Scientist: What surface of the target, a Moraxellaceae sulfurtransferase, does the nanobody cover? Here are the starting sequences.

Target: MPIEIPTVDSDGHLINHLEWTPEVAHLLAAHDDLVLTEVHLQVLFAMRIFYQRFEHAPATRPLIKFLLQSIGPEMTNAHLMALFNTGLVARTLARLSGLPKPANCL

Nanobody: EVQLVESGGGLVQPGGSLRLSCTTSTSILRFFLMGWYRQAPGKQRELVASILRGGLTLYADSMKGRFTISRDNARNTVFLEMNNLTTEDTAVYYCNAMYSGPRGLLYSYWGQGTQVTVSS

A model of the two together, with the target as the first chain:
């Protein structure tokens, strides 16, 4: 069954975060030429768990702290930059996990 | 060939509980992600709950606190415990499993579904 990407804003963030699924994440990542693996989805799940708890996407420092606690000690900023091929970890992870932009993403 | 078999659906009164099971035909450890989706008549299929191989779980907001996903690796089974059911939970519930194939491509398998009906 083909899956269509739900509506996104001009920056590529889902308008309705409730429409996110792992398959939607795969389609969003394809726009960055990124093929998601198990490790990627672990990170994106943790992002959504954060959002469900705190009702906003995390900025970099709380994001790293949360990932270290949720996944493991390898979740450093440098590791995430390499894993997601981005210099804007908090913004990229929010977009791929179907969340709005982090509040401090300036 | 991978097969997912759901069971445990049925008719239940509002406020009742059900436990759904999804058994895989191969080792459940081959799937890094398993989950439950549901589809009510005339609605799109929606995520209910997911669980990663490492145990991290994710629930849809509307199921918060009422549903619990878990897995039993020795029995190759993932469960969905549904409590405090309402008529809005009436749907076909589908088991989904994902694994990473060659070149990192993600493959998805679906069960045929089990009906849950919440009615007086």
């Amino acid at each position: 069954m083909p899956i269509e990407i739900p509506t996104v804003d001009s920056d590529g963030h889902l308008i309705n975060h409730l429409e996110w699924t792992p398959e939607v994440a795969h389609l969003l990542a394809a726009h960055d030429d990124l093929v998601l693996t198990e490790v990627h989805l672990q990170v994106l799940f943790a992002m959504r768990i954060f959002y469900q708890r705190f009702e906003h996407a995390p900025a970099t420092r709380p994001l790293i702290k949360f990932l270290l606690q949720s996944i493991g000690p390898e979740m450093t900023n440098a590791h995430l930059m390499a894993l997601f091929n981005t210099g804007l970890v908090a913004r990229t992870l929010a977009r791929l996990s179907g969340l709005p932009k982090p509040a401090n993403c300036l | 060939e991978v097969q997912l078999v759901e069971s445990g659906g049925g008719l239940v009164q509002p406020g009742g509980s059900l436990r759904l099971s999804c058994t895989t035909s191969t080792s459940i450890l081959r799937f890094f992600l398993m989950g439950w989706y549901r589809q009510a008549p005339g609605k799109q299929r929606e995520l209910v709950a997911s669980i990663l191989r490492g145990g991290l779980t994710l629930y849809a907001d509307s199921m918060k606190g009422r549903f619990t996903i878990s897995r039993d690796n020795a029995r190759n089974t993932v469960f969905l415990e549904m409590n405090n059911l309402t008529t809005e939970d009436t749907a076909v519930y589908y088991c989904n499993a994902m694994y990473s194939g060659p070149r990192g491509l993600l493959y998805s398998y679906w069960g045929q579904g089990t009906q849950v009906t919440v009615s007086s």

Colleague: A largely helical face. Target Pro22, Leu41, Phe45 and Ile49 offer nonpolar surface among the polar Glu23, Glu38 and Gln52. Numbering is sequential along each chain, with no antibody scheme. All structures and outcomes here are computed, and none is confirmed by experiment. Each round is compared with the parent sequence, the best design up to that point.

Scientist: What does the replacement M98Y do in the binder's CDR3?

Colleague: Computed binding goes up. Met98 only grazes target Pro22, whereas Tyr98 lies against Pro22 and Glu23 and hydrogen bonds to the latter. A ring with a polar tip plausibly suits this mixed patch. Binder Ser100 also gains a bond to the target's Glu38 backbone. M98Y joins the parent sequence.

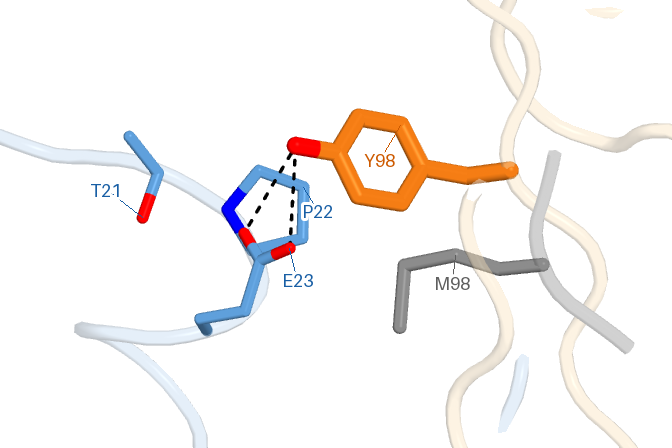
M98Y beside target Thr21, Pro22 and Glu23, with the old side chain gray, the new one orange and target residues blue. In every panel, a dashed line is a polar contact in that particular model; the discussion ignores those that don't recur across predictions.

Scientist: And L106I, in the same loop?

Colleague: It underperforms in silico. Leu106 covers target Pro22, Glu23 and His26; isoleucine keeps His26 and reaches Leu41 but leaves the other two. Binder Ser100 loses its new bond as well. Both side chains are equally greasy, so the position of the branch probably matters.

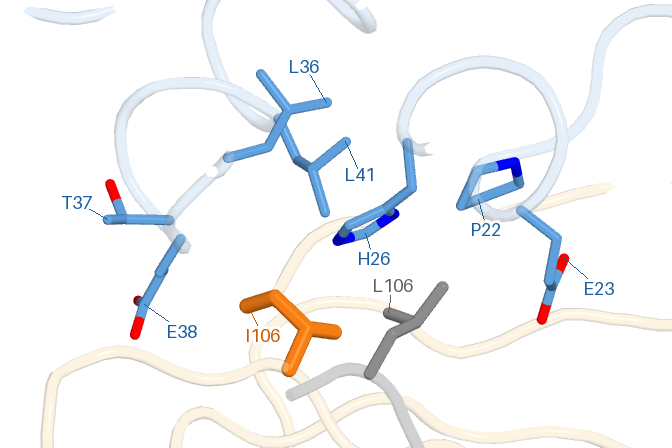
L106I among target Pro22, Glu23, His26 and Leu41.

Scientist: How does L33Y fare in CDR1?

Colleague: The calculation disfavors it. Tyr33 adds target Pro22 to leucine's contact with Phe45, but the binder shifts. Its Ser50 and Leu58 leave Phe45, and its Tyr98 loses the bond to Glu23. In this setting, the ring seems to fit at its neighbors' expense.

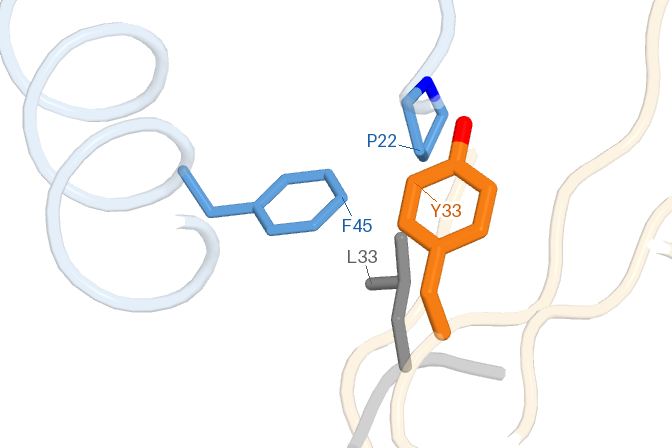
L33Y with target Pro22 and Phe45.

Scientist: What about L52D in CDR2?

Colleague: This one outperforms the parent sequence in silico and is carried forward. Aspartate touches target Phe45, as leucine does, and gains no charged partner, so its own contacts don't explain the result. The loop may settle differently: binder Thr57 gains a backbone hydrogen bond to target Gln52. Binder Phe32 also reaches Pro22, while Leu56 loosens from the target's Ile49.

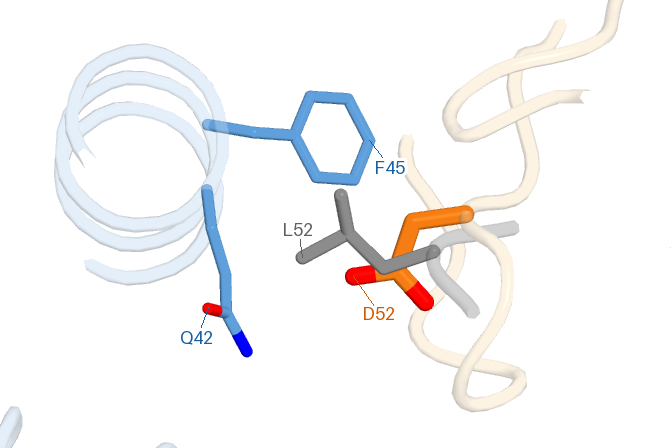
L52D near target Gln42 and Phe45.

Scientist: Suppose F31L/L56Q, spanning CDR1 and CDR2?

Colleague: Computed binding falls sharply, and no reliable arrangement of the complex emerges. In the parent sequence, Phe31 has no lasting target contact and Leu56 just brushes target Phe45 and Ile49. Such light contacts don't explain the drop, and neither replacement can be singled out.

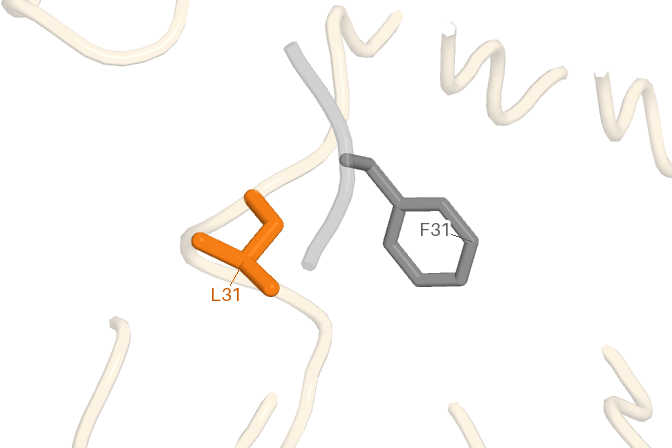
F31L overlaid on the parent's pose, with no target residue near enough to draw.

Scientist: What happens with L33Y/L56Q?

Colleague: The pair is strongly disfavored by the calculation. Tyr33 keeps target Phe45 but loses the Pro22 contact that leucine has here, and Gln56 makes no consistent contact. The binder moves, giving up the hydrogen bonds from its Thr57 and Ser100. Either replacement could contribute.

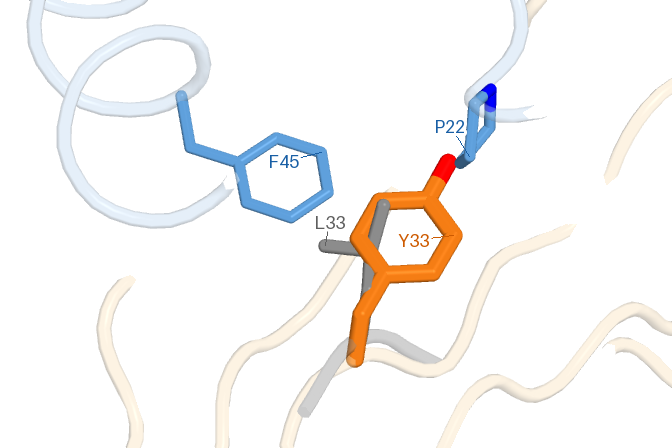
L33Y alongside target Pro22 and Phe45.

Scientist: Y59F removes a hydroxyl from CDR2. What follows?

Colleague: Computed binding goes down. Position 59 bonds to target Gln52 through its backbone, and phenylalanine preserves that. However, binder Thr57 loses its own bond to Gln52. The hydroxyl may help position this stretch indirectly.

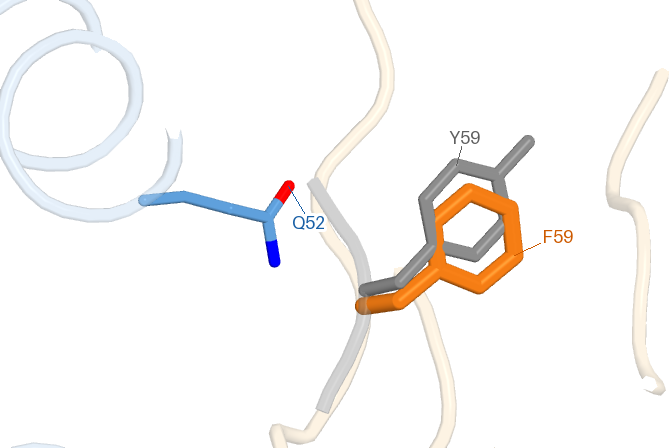
Y59F next to target Gln52.

Scientist: And L33Y together with Y99F in CDR3?

Colleague: That variant underperforms in silico. Tyr33 touches target Pro22 and Phe45, just as leucine does, and neither residue at 99 engages the target steadily. Contacts are traded nearby: binder Phe32 moves from Pro22 to Phe45, and Tyr98 stops resting against Glu23. The two replacements' effects can't be separated.

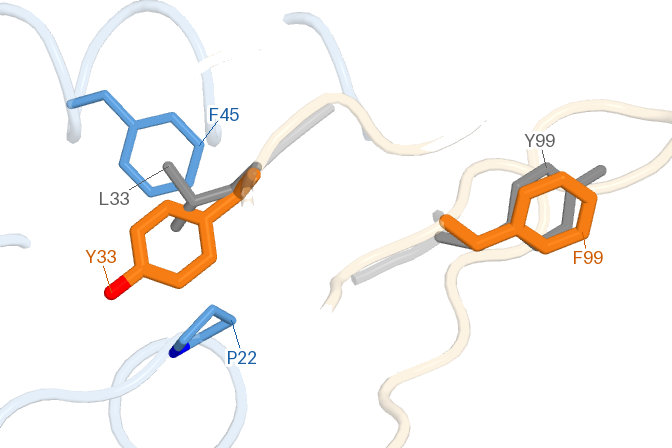
The L33Y/Y99F variant, with target Pro22 and Phe45.

Scientist: What does F32M do in CDR1?

Colleague: It lowers computed binding substantially. Phe32 spans target Pro22, Glu38 and Leu41, while methionine retains only the last two, and binder Ser100 loses its backbone partner. The framework gains contacts around target Leu18 to Trp20, but a flexible chain seems a poor substitute for the broad ring.

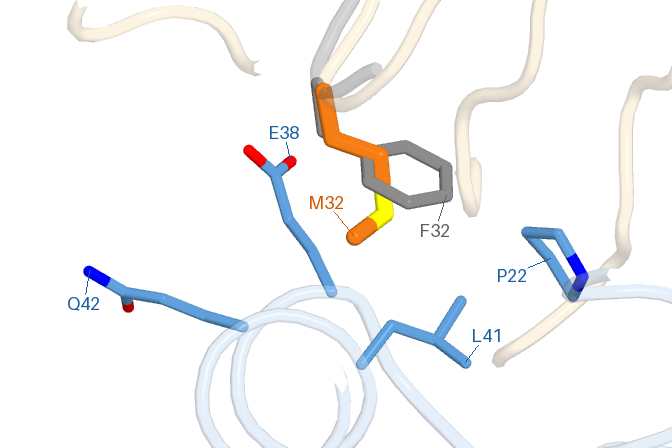
F32M among target Pro22, Glu38, Leu41 and Gln42.

Scientist: How about L106T in CDR3?

Colleague: The calculation disfavors it heavily and yields no dependable placement of the binder. Threonine is shorter and more polar than leucine, so it probably cannot cover target Pro22, Glu23 and His26 in the same way.

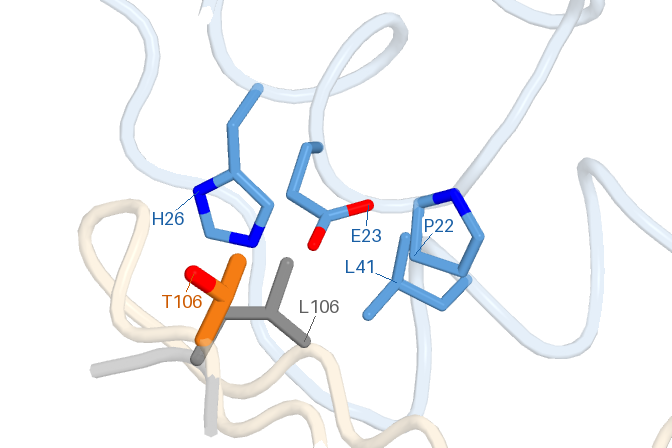
L106T overlaid on the parent's pose, near target Pro22, Glu23, His26 and Leu41.

Scientist: What comes of L58Y in CDR2?

Colleague: It underperforms by a wide margin in silico. Tyrosine keeps leucine's contacts with target Phe45, Arg48 and Ile49, adds Gln52, and hydrogen bonds to Arg48. Yet binder Thr57 loses its bond to Gln52. The larger ring may displace the loop, though the contacts hardly account for so large a drop.

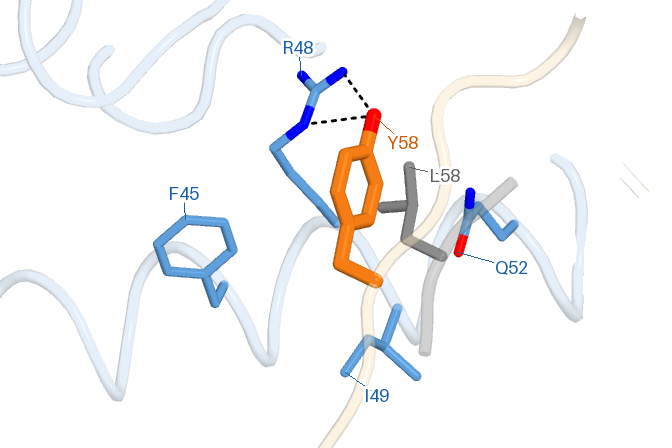
L58Y with target Phe45, Arg48, Ile49 and Gln52.

Scientist: And L56F, close by?

Colleague: Computed binding is essentially unchanged, so the parent sequence stays. Phenylalanine rests against target Ile49, where leucine only skims Ile49 and Phe45. This peripheral position appears to have room for a ring without benefiting from one.

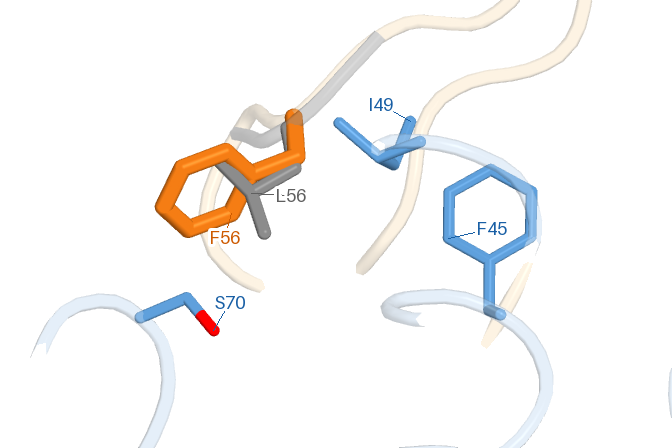
L56F near target Phe45, Ile49 and Ser70.

Scientist: What if CDR2 takes L56R/Y59Q?

Colleague: Computed binding drops steeply. Arg56 leans on target Ile49 more than leucine does, and Gln59 keeps tyrosine's backbone bond to target Gln52, but the binder shifts. Placing a charge beside nonpolar surface or losing the ring at 59 could each be responsible.

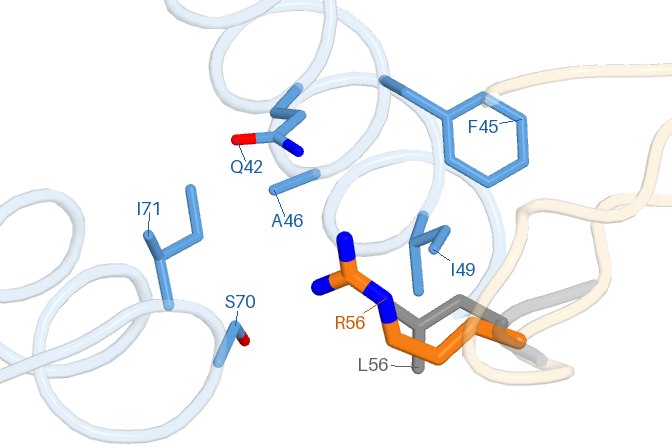
L56R near target Gln42, Phe45, Ile49 and Ile71.

Scientist: How does D52F/Y98W compare?

Colleague: It is strongly disfavored by the calculation. Phe52 adds target Gln42 to aspartate's Phe45 contact. Trp98 still covers target Pro22 and Glu23 but lacks tyrosine's hydrogen bond. The binder repositions, and its Phe32 and Leu33 both leave Pro22. Added bulk may be the cause, at either site or both.

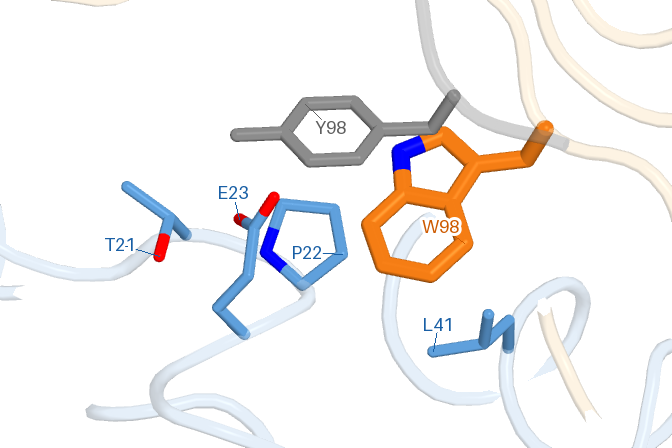
Y98W with target Thr21, Pro22, Glu23 and Leu41.

Scientist: What about L33F in CDR1?

Colleague: In silico, it greatly underperforms. Phenylalanine reaches the same target Pro22 and Phe45 as leucine, while CDR3 suffers: Ser100 loses its bond to the target's Glu38 backbone, and Leu106 leaves Glu23. The ring may disturb the adjacent loop without finding a new partner.

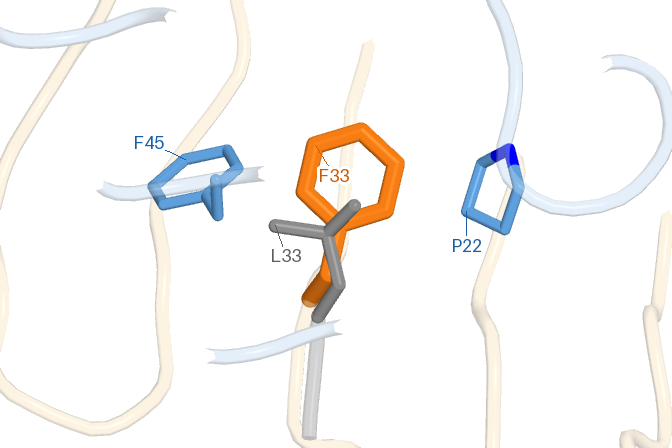
L33F beside target Pro22 and Phe45.

Scientist: And L56Q/R103S, across CDR2 and CDR3?

Colleague: Computed binding decreases. Gln56 meets target Ile49 more fully than leucine does, and Ser103, like arginine, only grazes target Val35. The framework even gains hydrogen bonds, so the contacts leave this result unexplained.

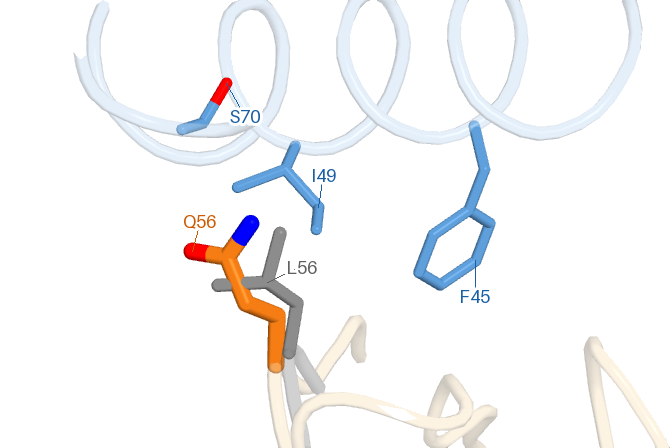
L56Q near target Phe45, Ile49 and Ser70.

Scientist: What does F32R bring to CDR1?

Colleague: It is disfavored by the calculation. Arginine forms a salt bridge with target Glu38 and touches Leu41 and Gln42, but gives up phenylalanine's contact with Pro22. Binder Leu106 also leaves Pro22, and Thr57 and Ser100 lose their hydrogen bonds. The charge pair apparently cannot repay those losses.

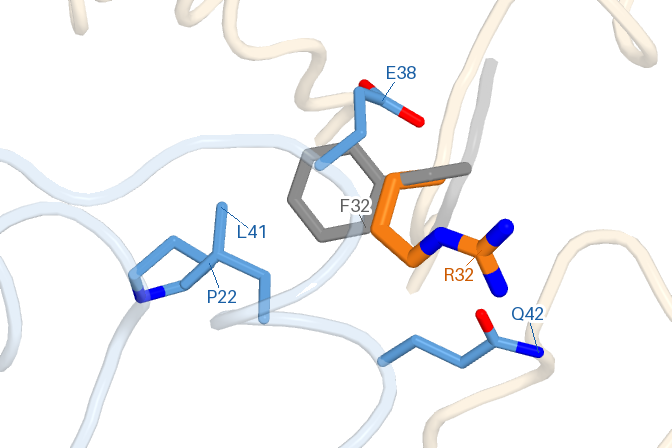
F32R among target Pro22, Glu38, Leu41 and Gln42.

Scientist: And L106D in CDR3?

Colleague: Computed binding plunges, with no trustworthy pose for the binder. Aspartate would replace leucine's nonpolar cover over target Pro22, Glu23 and His26 with a negative charge near Glu23. Together with isoleucine and threonine, this suggests the site needs both leucine's shape and its greasiness.

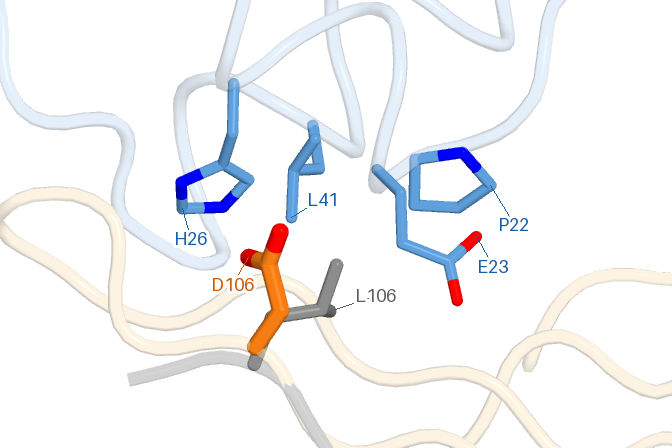
L106D overlaid on the parent's pose, beside target Pro22, Glu23, His26 and Leu41.

Scientist: What happens with I28N/L33Y, both in CDR1?

Colleague: The pair outperforms the parent sequence in silico and replaces it. Neither residue at 28 has a stable target contact. Tyr33 keeps leucine's Phe45 contact and leaves Pro22 for target Glu38 and Leu41, hydrogen bonding to Glu38 and the Gln42 backbone. Binder Phe32 withdraws from Pro22, Glu38 and Leu41. Asn28 may let the loop rearrange, since the other Tyr33 variants lack these bonds, but neither replacement appears alone on this parent, so the credit belongs to the pair.

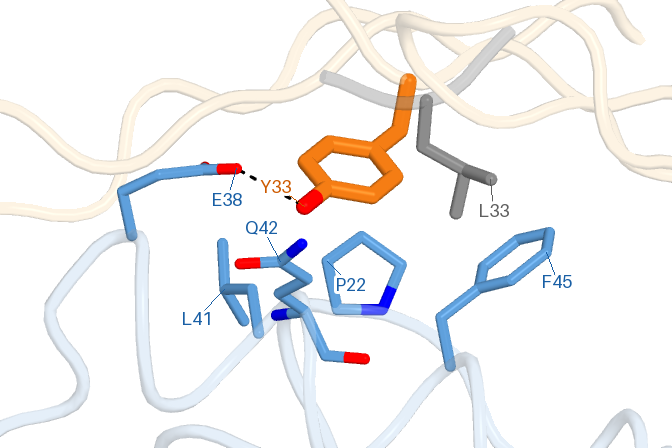
L33Y with target Pro22, Glu38, Leu41, Gln42 and Phe45.

Scientist: Which design is best overall?

Colleague: That one, carrying I28N/L33Y/L52D/M98Y. The calculation favors it far above the start and is confident in its interface.

Final nanobody: EVQLVESGGGLVQPGGSLRLSCTTSTSNLRFFYMGWYRQAPGKQRELVASIDRGGLTLYADSMKGRFTISRDNARNTVFLEMNNLTTEDTAVYYCNAYYSGPRGLLYSYWGQGTQVTVSS

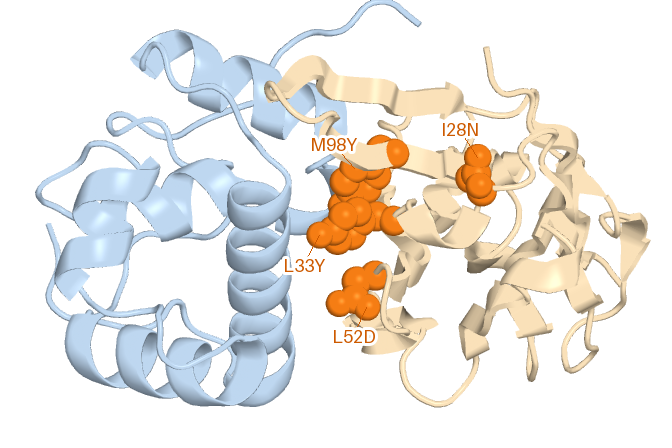
The whole final complex, with the target pale blue, the binder pale orange and side chains that differ from the start as orange spheres.

Scientist: So what does this target want from a binder?

Colleague: The predictions favor nonpolar cover over target Pro22, Leu41 and Phe45, bordered by polar bonds. In CDR3, that means leucine at 106 and tyrosine at 98, which in the final design rests against Pro22 and Leu41 without its earlier hydrogen bond. Binder Ser108 and Trp110 bond to target Glu23, and the framework's Tyr37 and Leu47 bond to the target backbone at Trp20 and Leu18.

In CDR2, they favor aspartate at 52, leucine at 58 against the target's Phe45 helix, and tyrosine at 59, with Arg53 pairing with target Glu38. Position 56 tolerates leucine or phenylalanine. In CDR1, they favor tyrosine at 33 when Asn28 accompanies it; without that pair, leucine at 33 and phenylalanine at 32 do best.

They argue against short polar residues or isoleucine at 106, tyrosine at 58, and phenylalanine at 33 or 59. An extra hydrogen bond or salt bridge is no assurance of better computed binding when neighboring residues lose their hold.